# Editing an antibody against a beta-defensin

The antibody covered a patch of beta-defensin where a loop bearing glutamates, a histidine and a phenylalanine ran into a strand that began with lysine and continued with nonpolar residues. All structures and binding effects described here were computed rather than measured.

Target: MKISVLFVSFFFLAPVPPVKCAMRDTYNCFLKKGNCRFECHEFEKPVGFCTKLKANCCMLKSEI

Starting Fv: VH: EVQLVESGGGLVQPGGSLRLSCATSGFTFSDYALSWVRQPPGKALEWLGFISDKGNGYTTEYSASVKGRFSISRDNSQSILYLQMNTLRAEDSATYYCARGRLSAPGLAYWGQGTSVTVSS VL: DIVMTQSPSSLAVSAGEKVTMSCKSSQSLFWSFNQKNYLAWYQQKPGQSPKLLIYWASTRDSGVPDRFTGSGSGTDFTLTINGVQAEDLAVYYCKQSDSLYTFGGGTKLELK

Computed backbone of the complex, before any changes:
């Protein structure tokens, strides 16, 4: 599923992300062409989290 | 039961071409990246390249030793992996394996029996 | 390009002995995000296809006997067989999966 809009994240400037913003890391994974997965596949590495989806952000090793 | 079966090996002259097939069954083919690995007689295993899964767009990567001469493709409707080998040389003589990993752990856990390629004049 | 170097190239031991073989990579295989080393060990018995033994440097694959132990981190890795058995006659390969794949040259285990 693609996250199609990013209209709220820029209105609150000095974010004090307590731990992480669930929408931002999941959306950023998508922007980087990552895949949100519980376990990364062969030829992928975890490079972050998809917190909204309770998953890892997985990218092909060749793309890192 | 996961099965991988290579075919298409044989004798070919230097400079020739050959296409290997890997027929697969027992798993959802499009969910997996697949690799080709070769082994010359009495020598070490050499990974040749892979083709990625559907979620990664079926992209390919190759080892430096075969890049530009070999190409990997897949027929997702028939669950067949291919290796097209062009400009063959004597050093390409080997047993060729297809191999698949798992979705939840790394490593090539499933291998075919291999098919033999001999490049000789 | 990551070069994998295995040593020794071959060795012979008696059944029941402890065997240690080395695998060294030209670059670190440690991925700090998940704290994993992208190193695997494979066994290839005569006339057979390779079999995965160990992944993430030290995790045994399902059905692999406890006598097989993987260890090491970064660039230096070891496979140990504690109490070698006749069925362990094989060539053992390490493989990095940090950047594409590269196999080592193999260590051939022979039994006296």

Numbering is sequential along each chain. Binder residues carry VH or VL, and all others belong to the target. Each variant was made from the best design so far, the incumbent.

1. Variant VL Trp31Glu had lower predicted affinity than the incumbent. The tryptophan had rested on Lys45 and Pro46 and hydrogen-bonded to the Pro46 backbone. Glutamate offered a salt bridge to Lys45 instead, apparently too little to replace the ring.

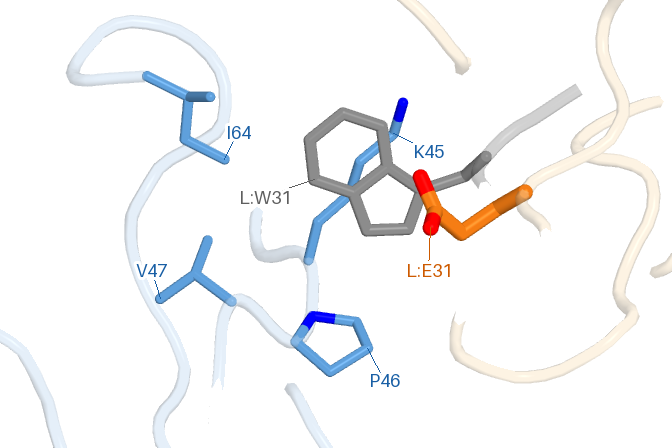
VL Trp31Glu near Lys45 and Pro46, with the old side chain gray, the new one orange and target residues blue. Only one of the repeated predictions is pictured each time, with dashes for its possible hydrogen bonds; some don't hold up in repeat predictions, and the text doesn't count them.

2. Per the model, VH Thr59Phe probably did not alter affinity. Phenylalanine packed against Leu60, which threonine had only grazed, but VH Phe50 lost its own hold on Leu60. Gains and losses elsewhere seemed to cancel too, and the edit was dropped.

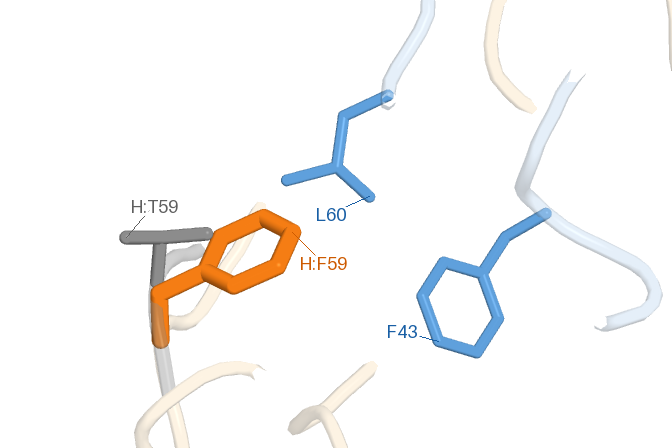
VH Thr59Phe beside Phe43 and Leu60.

3. VL Tyr38Asp, compared with the incumbent, produced looser predicted binding. Tyrosine had lain against Lys45 and Lys61, whereas the short aspartate scarcely reached Lys45. Lysine has a long hydrocarbon stem, which may explain why a ring served better than an opposite charge.

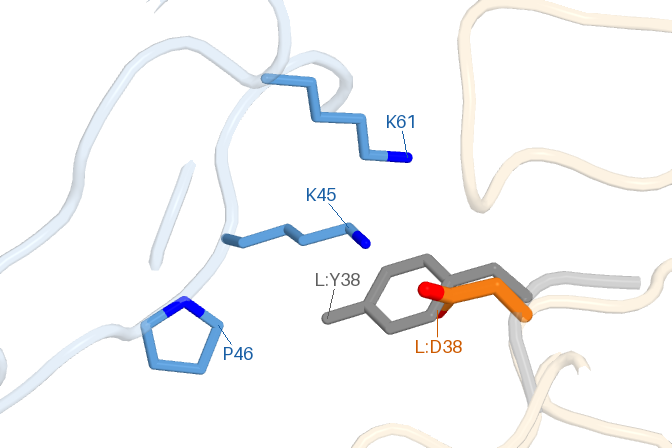
VL Tyr38Asp with Lys45, Pro46 and Lys61.

4. For VH Ser104Tyr, predicted affinity was similar to the incumbent's. Serine had just brushed Glu39, while tyrosine leaned on both Glu39 and His41. The extra contact brought no evident benefit, so serine stayed.

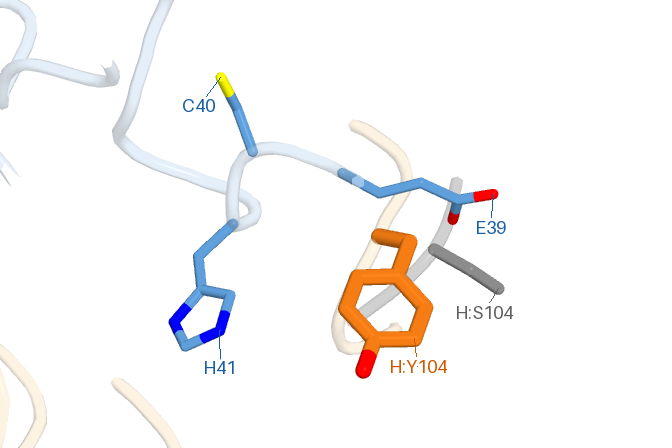
VH Ser104Tyr beside Glu39, Cys40 and His41.

5. According to the model, VH Thr59Asp probably lowered affinity. In place of threonine's faint contact with Leu60, aspartate put a negative charge near Glu63, suggesting repulsion. VH Trp47 also lost its packing against Phe43.

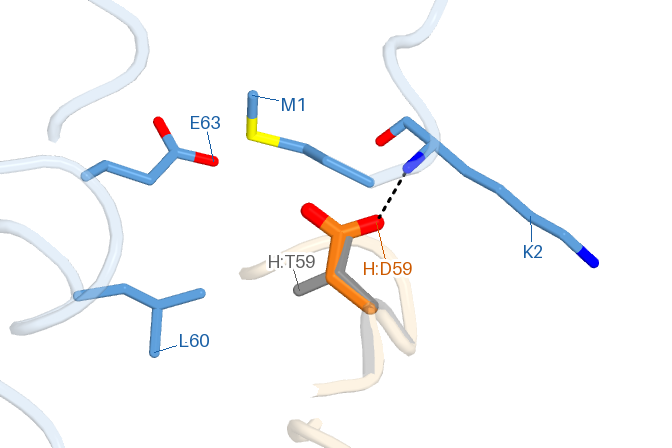
VH Thr59Asp near Leu60 and Glu63, with the old binder laid onto the new pose.

6. VH Leu103Asp, VH Ser104Thr and VL Tyr38His together produced far looser predicted binding. The leucine had packed against His41 and the tyrosine against Lys45 and Lys61. Losing that packing may have mattered, but the variant could not be placed reliably, leaving its contacts unknown.

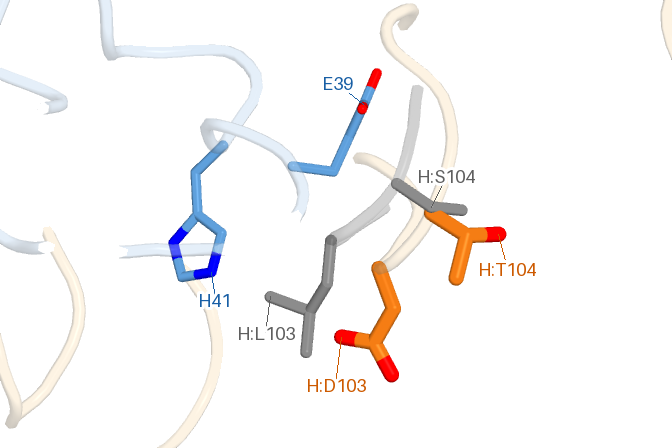
VH Leu103Asp and VH Ser104Thr with Glu39 and His41.

7. The variant combining VL Phe33Trp, VL Tyr38Phe and VL Tyr101Glu had lower predicted affinity. VL Trp33 still covered Pro46 through Phe49, while VL Phe38 kept Lys45 but lost Lys61. VL Glu101 retained Phe43 and gained a salt bridge to Lys61, but gave up tyrosine's hydrogen bond and packing with Glu42. That loss was a plausible cause, though not an isolated one.

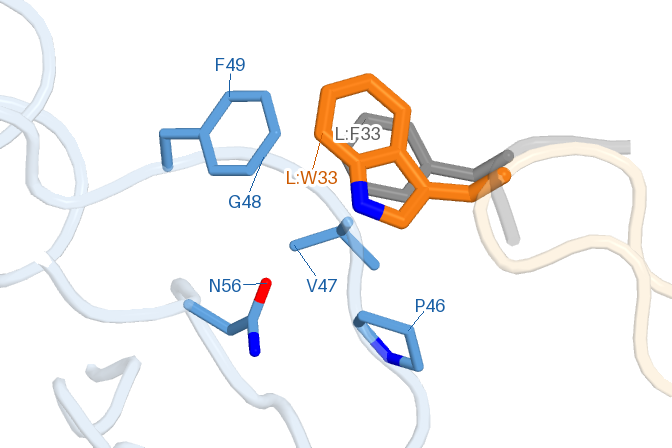
VL Phe33Trp beside Pro46, Val47, Gly48 and Phe49.

8. Per the model, VH Gly55Leu probably left affinity unchanged. Glycine had skimmed Asn35, and even the larger leucine only skimmed Asn35 and Arg37. The position seemed peripheral, and the incumbent stood.

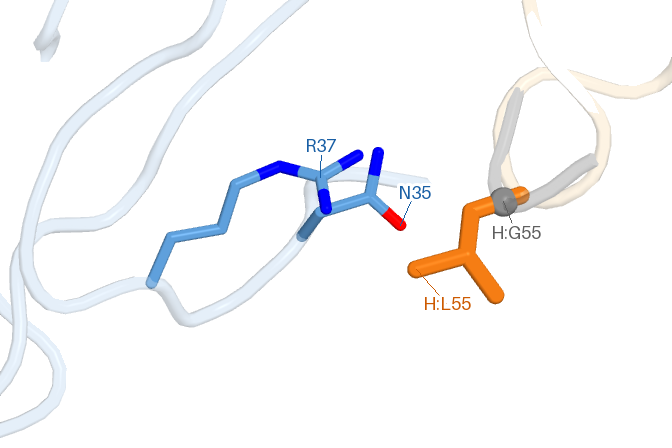
VH Gly55Leu near Asn35 and Arg37.

9. VH Gly107Met, compared with the incumbent, produced tighter predicted binding and was carried forward. Methionine, like glycine, made only glancing contact with Glu42. Elsewhere, Lys61 gained a salt bridge to VL Asp98 and lost contacts with VL Tyr38 and VL Ser97. The effect may have been indirect, as these contacts did not clearly explain it.

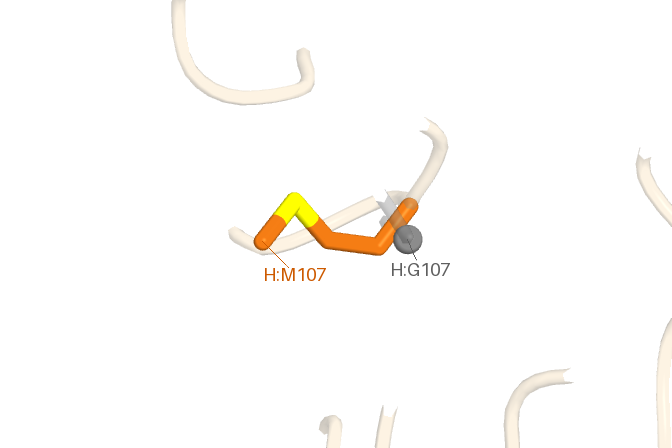
VH Gly107Met, with no target residue close enough to be drawn.

10. With VH Leu103Tyr, VL Phe33Asp and VL Asp98Leu, predicted affinity was lower than the new incumbent's. VH Tyr103 added hydrogen bonds to His41 and the Glu42 backbone. However, VL Asp33 no longer covered Gly48 and Phe49, and VL Leu98 forfeited the salt bridges to Lys45 and Lys61. The VL losses likely outweighed any VH gain.

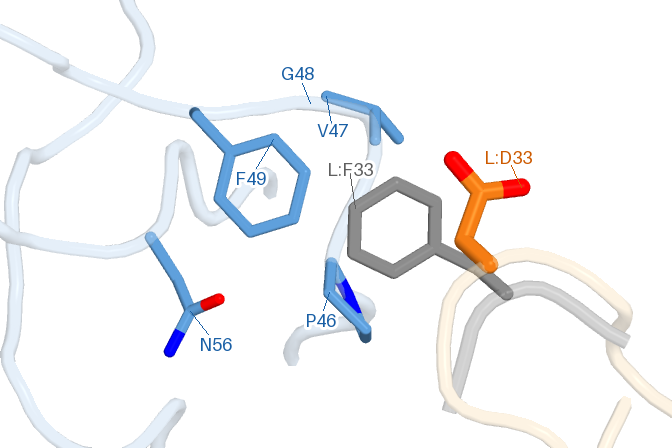
VL Phe33Asp beside the strand from Pro46 to Phe49.

11. The model indicated that VH Gly55His, VH Leu103Ser and VL Tyr101Phe probably lowered affinity sharply. The edits removed the leucine that had met His41 and the hydroxyl of the tyrosine that had hydrogen-bonded to Glu42. No trustworthy arrangement of the complex emerged, and the cost could not be assigned to one edit.

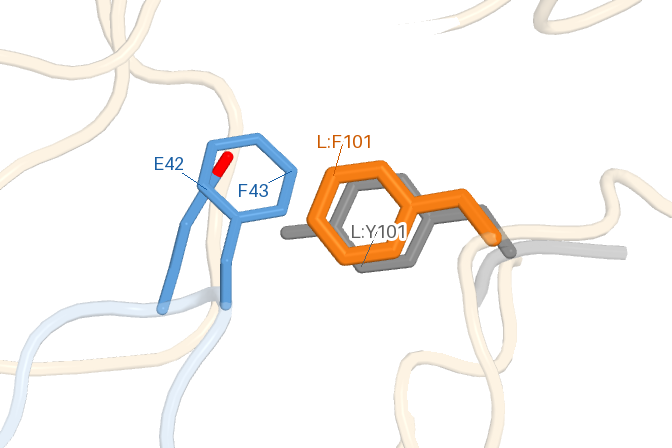
VL Tyr101Phe with Glu42 and Phe43.

12. VH Ala33Tyr produced predicted binding equivalent to the incumbent's. Alanine had packed only against Phe43, while tyrosine also reached His41, Glu42 and Leu60 and hydrogen-bonded to Glu44. VH Glu61 lost its hydrogen bond to Ser62, perhaps offsetting part of the gain. The incumbent was retained.

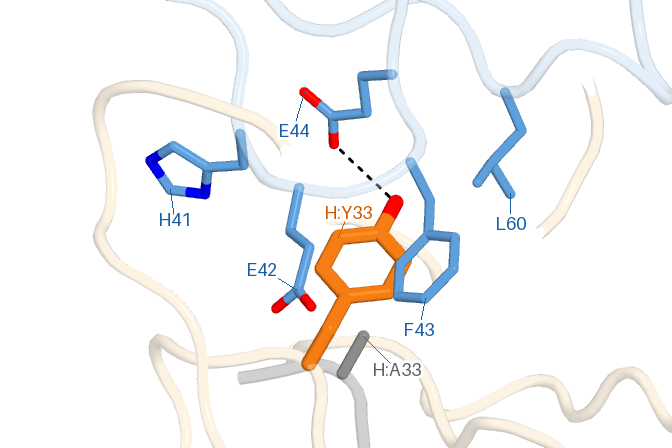
VH Ala33Tyr among His41, Glu42, Phe43, Glu44 and Leu60.

13. The variant with VH Ser52Gln, VH Arg102Ser and VH Leu108Arg had lower predicted affinity. Glutamine made only light contacts, and the other two positions lost their slight touch on Glu42. VH Trp47 also slipped off Phe43, and VH Asp53 lost its salt bridge to Arg37. Both had happened in variant 2 without a net cost, so the cause remained unclear.

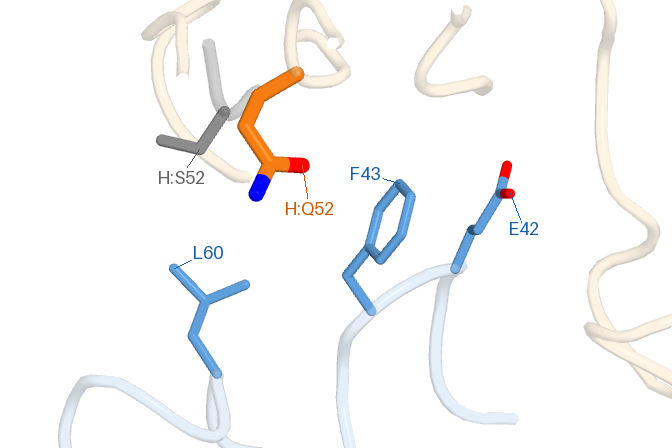
VH Ser52Gln near Glu42, Phe43 and Leu60.

14. Per the model, VH Gly101Asn, VL Phe33Lys and VL Tyr101Arg probably reduced affinity greatly. The glycine backbone had hydrogen-bonded to Glu42, and the two rings had covered the strand and the loop. Flexible, charged side chains were presumably poor substitutes for those rings, but the modelled complex was too uncertain to show new contacts.

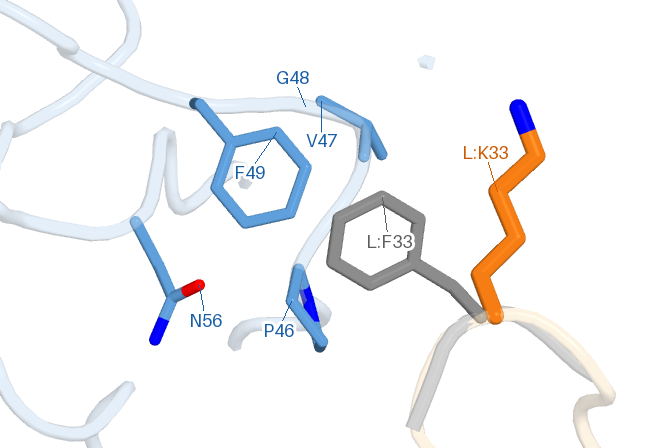
VL Phe33Lys near Pro46 through Phe49, with the variant laid onto the earlier design's pose.

15. VH Leu108Asn gave about the same predicted binding as the incumbent and was not kept. Both side chains merely grazed Glu42, consistent with a position that contributed little directly.

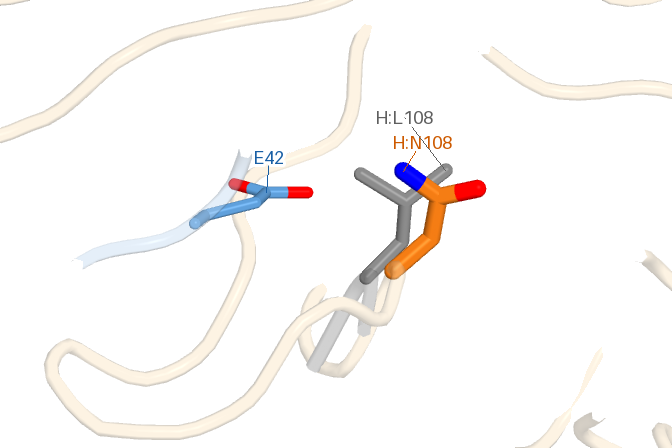
VH Leu108Asn near Glu42.

16. The variant with VH Ala33Tyr, VH Thr59Ile and VH Leu103Trp had higher predicted affinity, and all three edits were carried forward. Where leucine had simply rested on His41, tryptophan packed against Arg37 and His41, hydrogen-bonded to His41 and made a backbone-to-backbone bond with Glu42. VH Tyr33 spanned His41 to Phe43, while VH Ile59 still hardly met Leu60. VH Asp31 and VH Asp53 also gained hydrogen bonds to His41. Enclosing that histidine probably helped, but although VH Ala33Tyr alone had been neutral, no variant isolated the tryptophan.

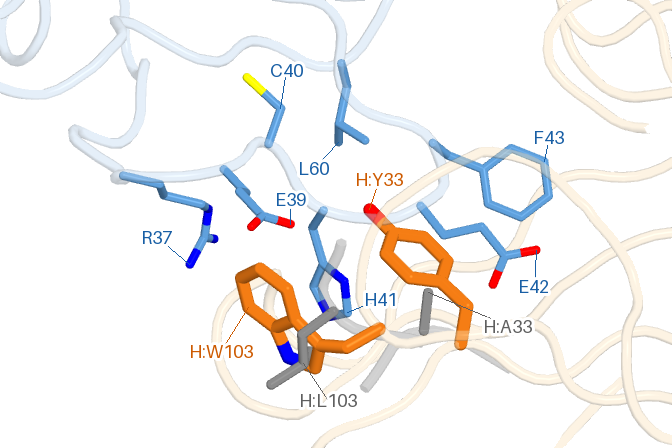
VH Leu103Trp and VH Ala33Tyr with Arg37, His41, Glu42 and Phe43.

17. According to the model, VH Trp103Lys, VH Ala105Ser and VH Pro106Asn probably lowered affinity by a wide margin. Lysine kept the backbone bond with Glu42 but lost the tryptophan's contacts with Arg37 and His41, and VH Asp31 let go of His41 too. The other two positions touched the target only lightly before and after, making the lost ring the likeliest cause, though removing proline could also have altered the binder's loop.

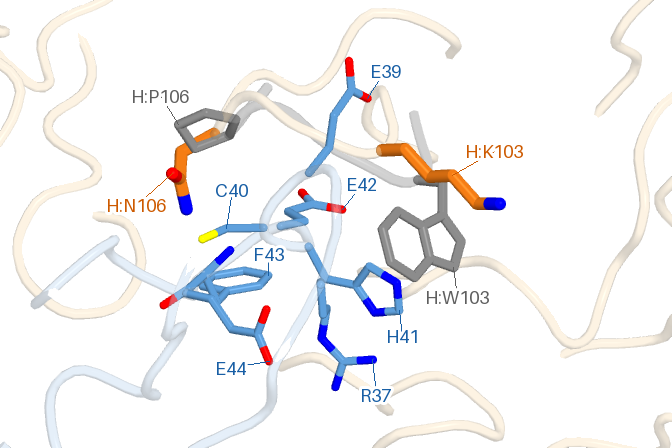
VH Trp103Lys and VH Pro106Asn with Arg37 and the loop from Glu39 to Glu44.

The best design was variant 16, carrying VH Ala33Tyr, VH Thr59Ile, VH Leu103Trp and VH Gly107Met. Its predicted binding was far better than the starting design's, and its interface was modelled with moderate confidence.

Final Fv: VH: EVQLVESGGGLVQPGGSLRLSCATSGFTFSDYYLSWVRQPPGKALEWLGFISDKGNGYITEYSASVKGRFSISRDNSQSILYLQMNTLRAEDSATYYCARGRWSAPMLAYWGQGTSVTVSS VL: DIVMTQSPSSLAVSAGEKVTMSCKSSQSLFWSFNQKNYLAWYQQKPGQSPKLLIYWASTRDSGVPDRFTGSGSGTDFTLTINGVQAEDLAVYYCKQSDSLYTFGGGTKLELK

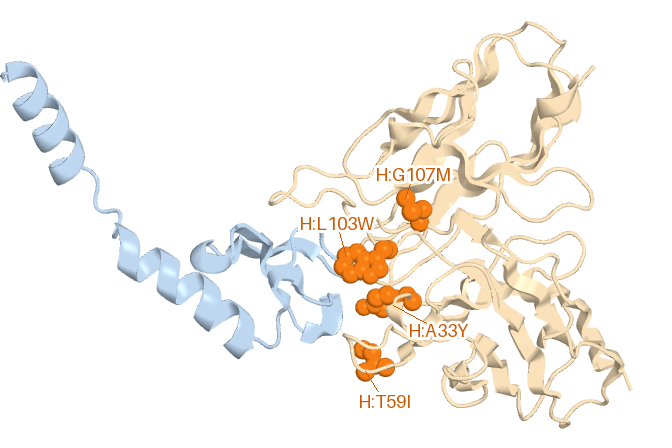
The whole final complex, with the target pale blue, the binder pale orange and side chains that differ from the start as orange spheres.

Against this target, the predictions favored aromatic side chains on both the loop and the strand. On the loop, VH Trp103 and VH Tyr33 gathered around His41 with hydrogen bonds from VH Asp31 and VH Asp53, while VL Tyr101 bonded to Glu42 and joined VH Trp47 and VH Phe50 against Phe43. On the strand, VL Trp31, VL Phe33 and VL Tyr38 covered Lys45 through Phe49, and the acidic VL Asp98 paired with Lys45 and Lys61. Methionine was preferred to glycine at VH 107, for no obvious reason.

The predictions disfavored trading the rings at VL 31 and VL 38 for acids, even beside lysines, and placing an acid at VH 59 near Glu63. Variants with small polar or charged residues at VH 103, charges at VL 33 or replacements for VL Tyr101 also fared poorly, though those edits always came with others. Added bulk alone was not enough, since single edits to larger side chains at VH 33, VH 55, VH 59 and VH 104 left predicted affinity about the same.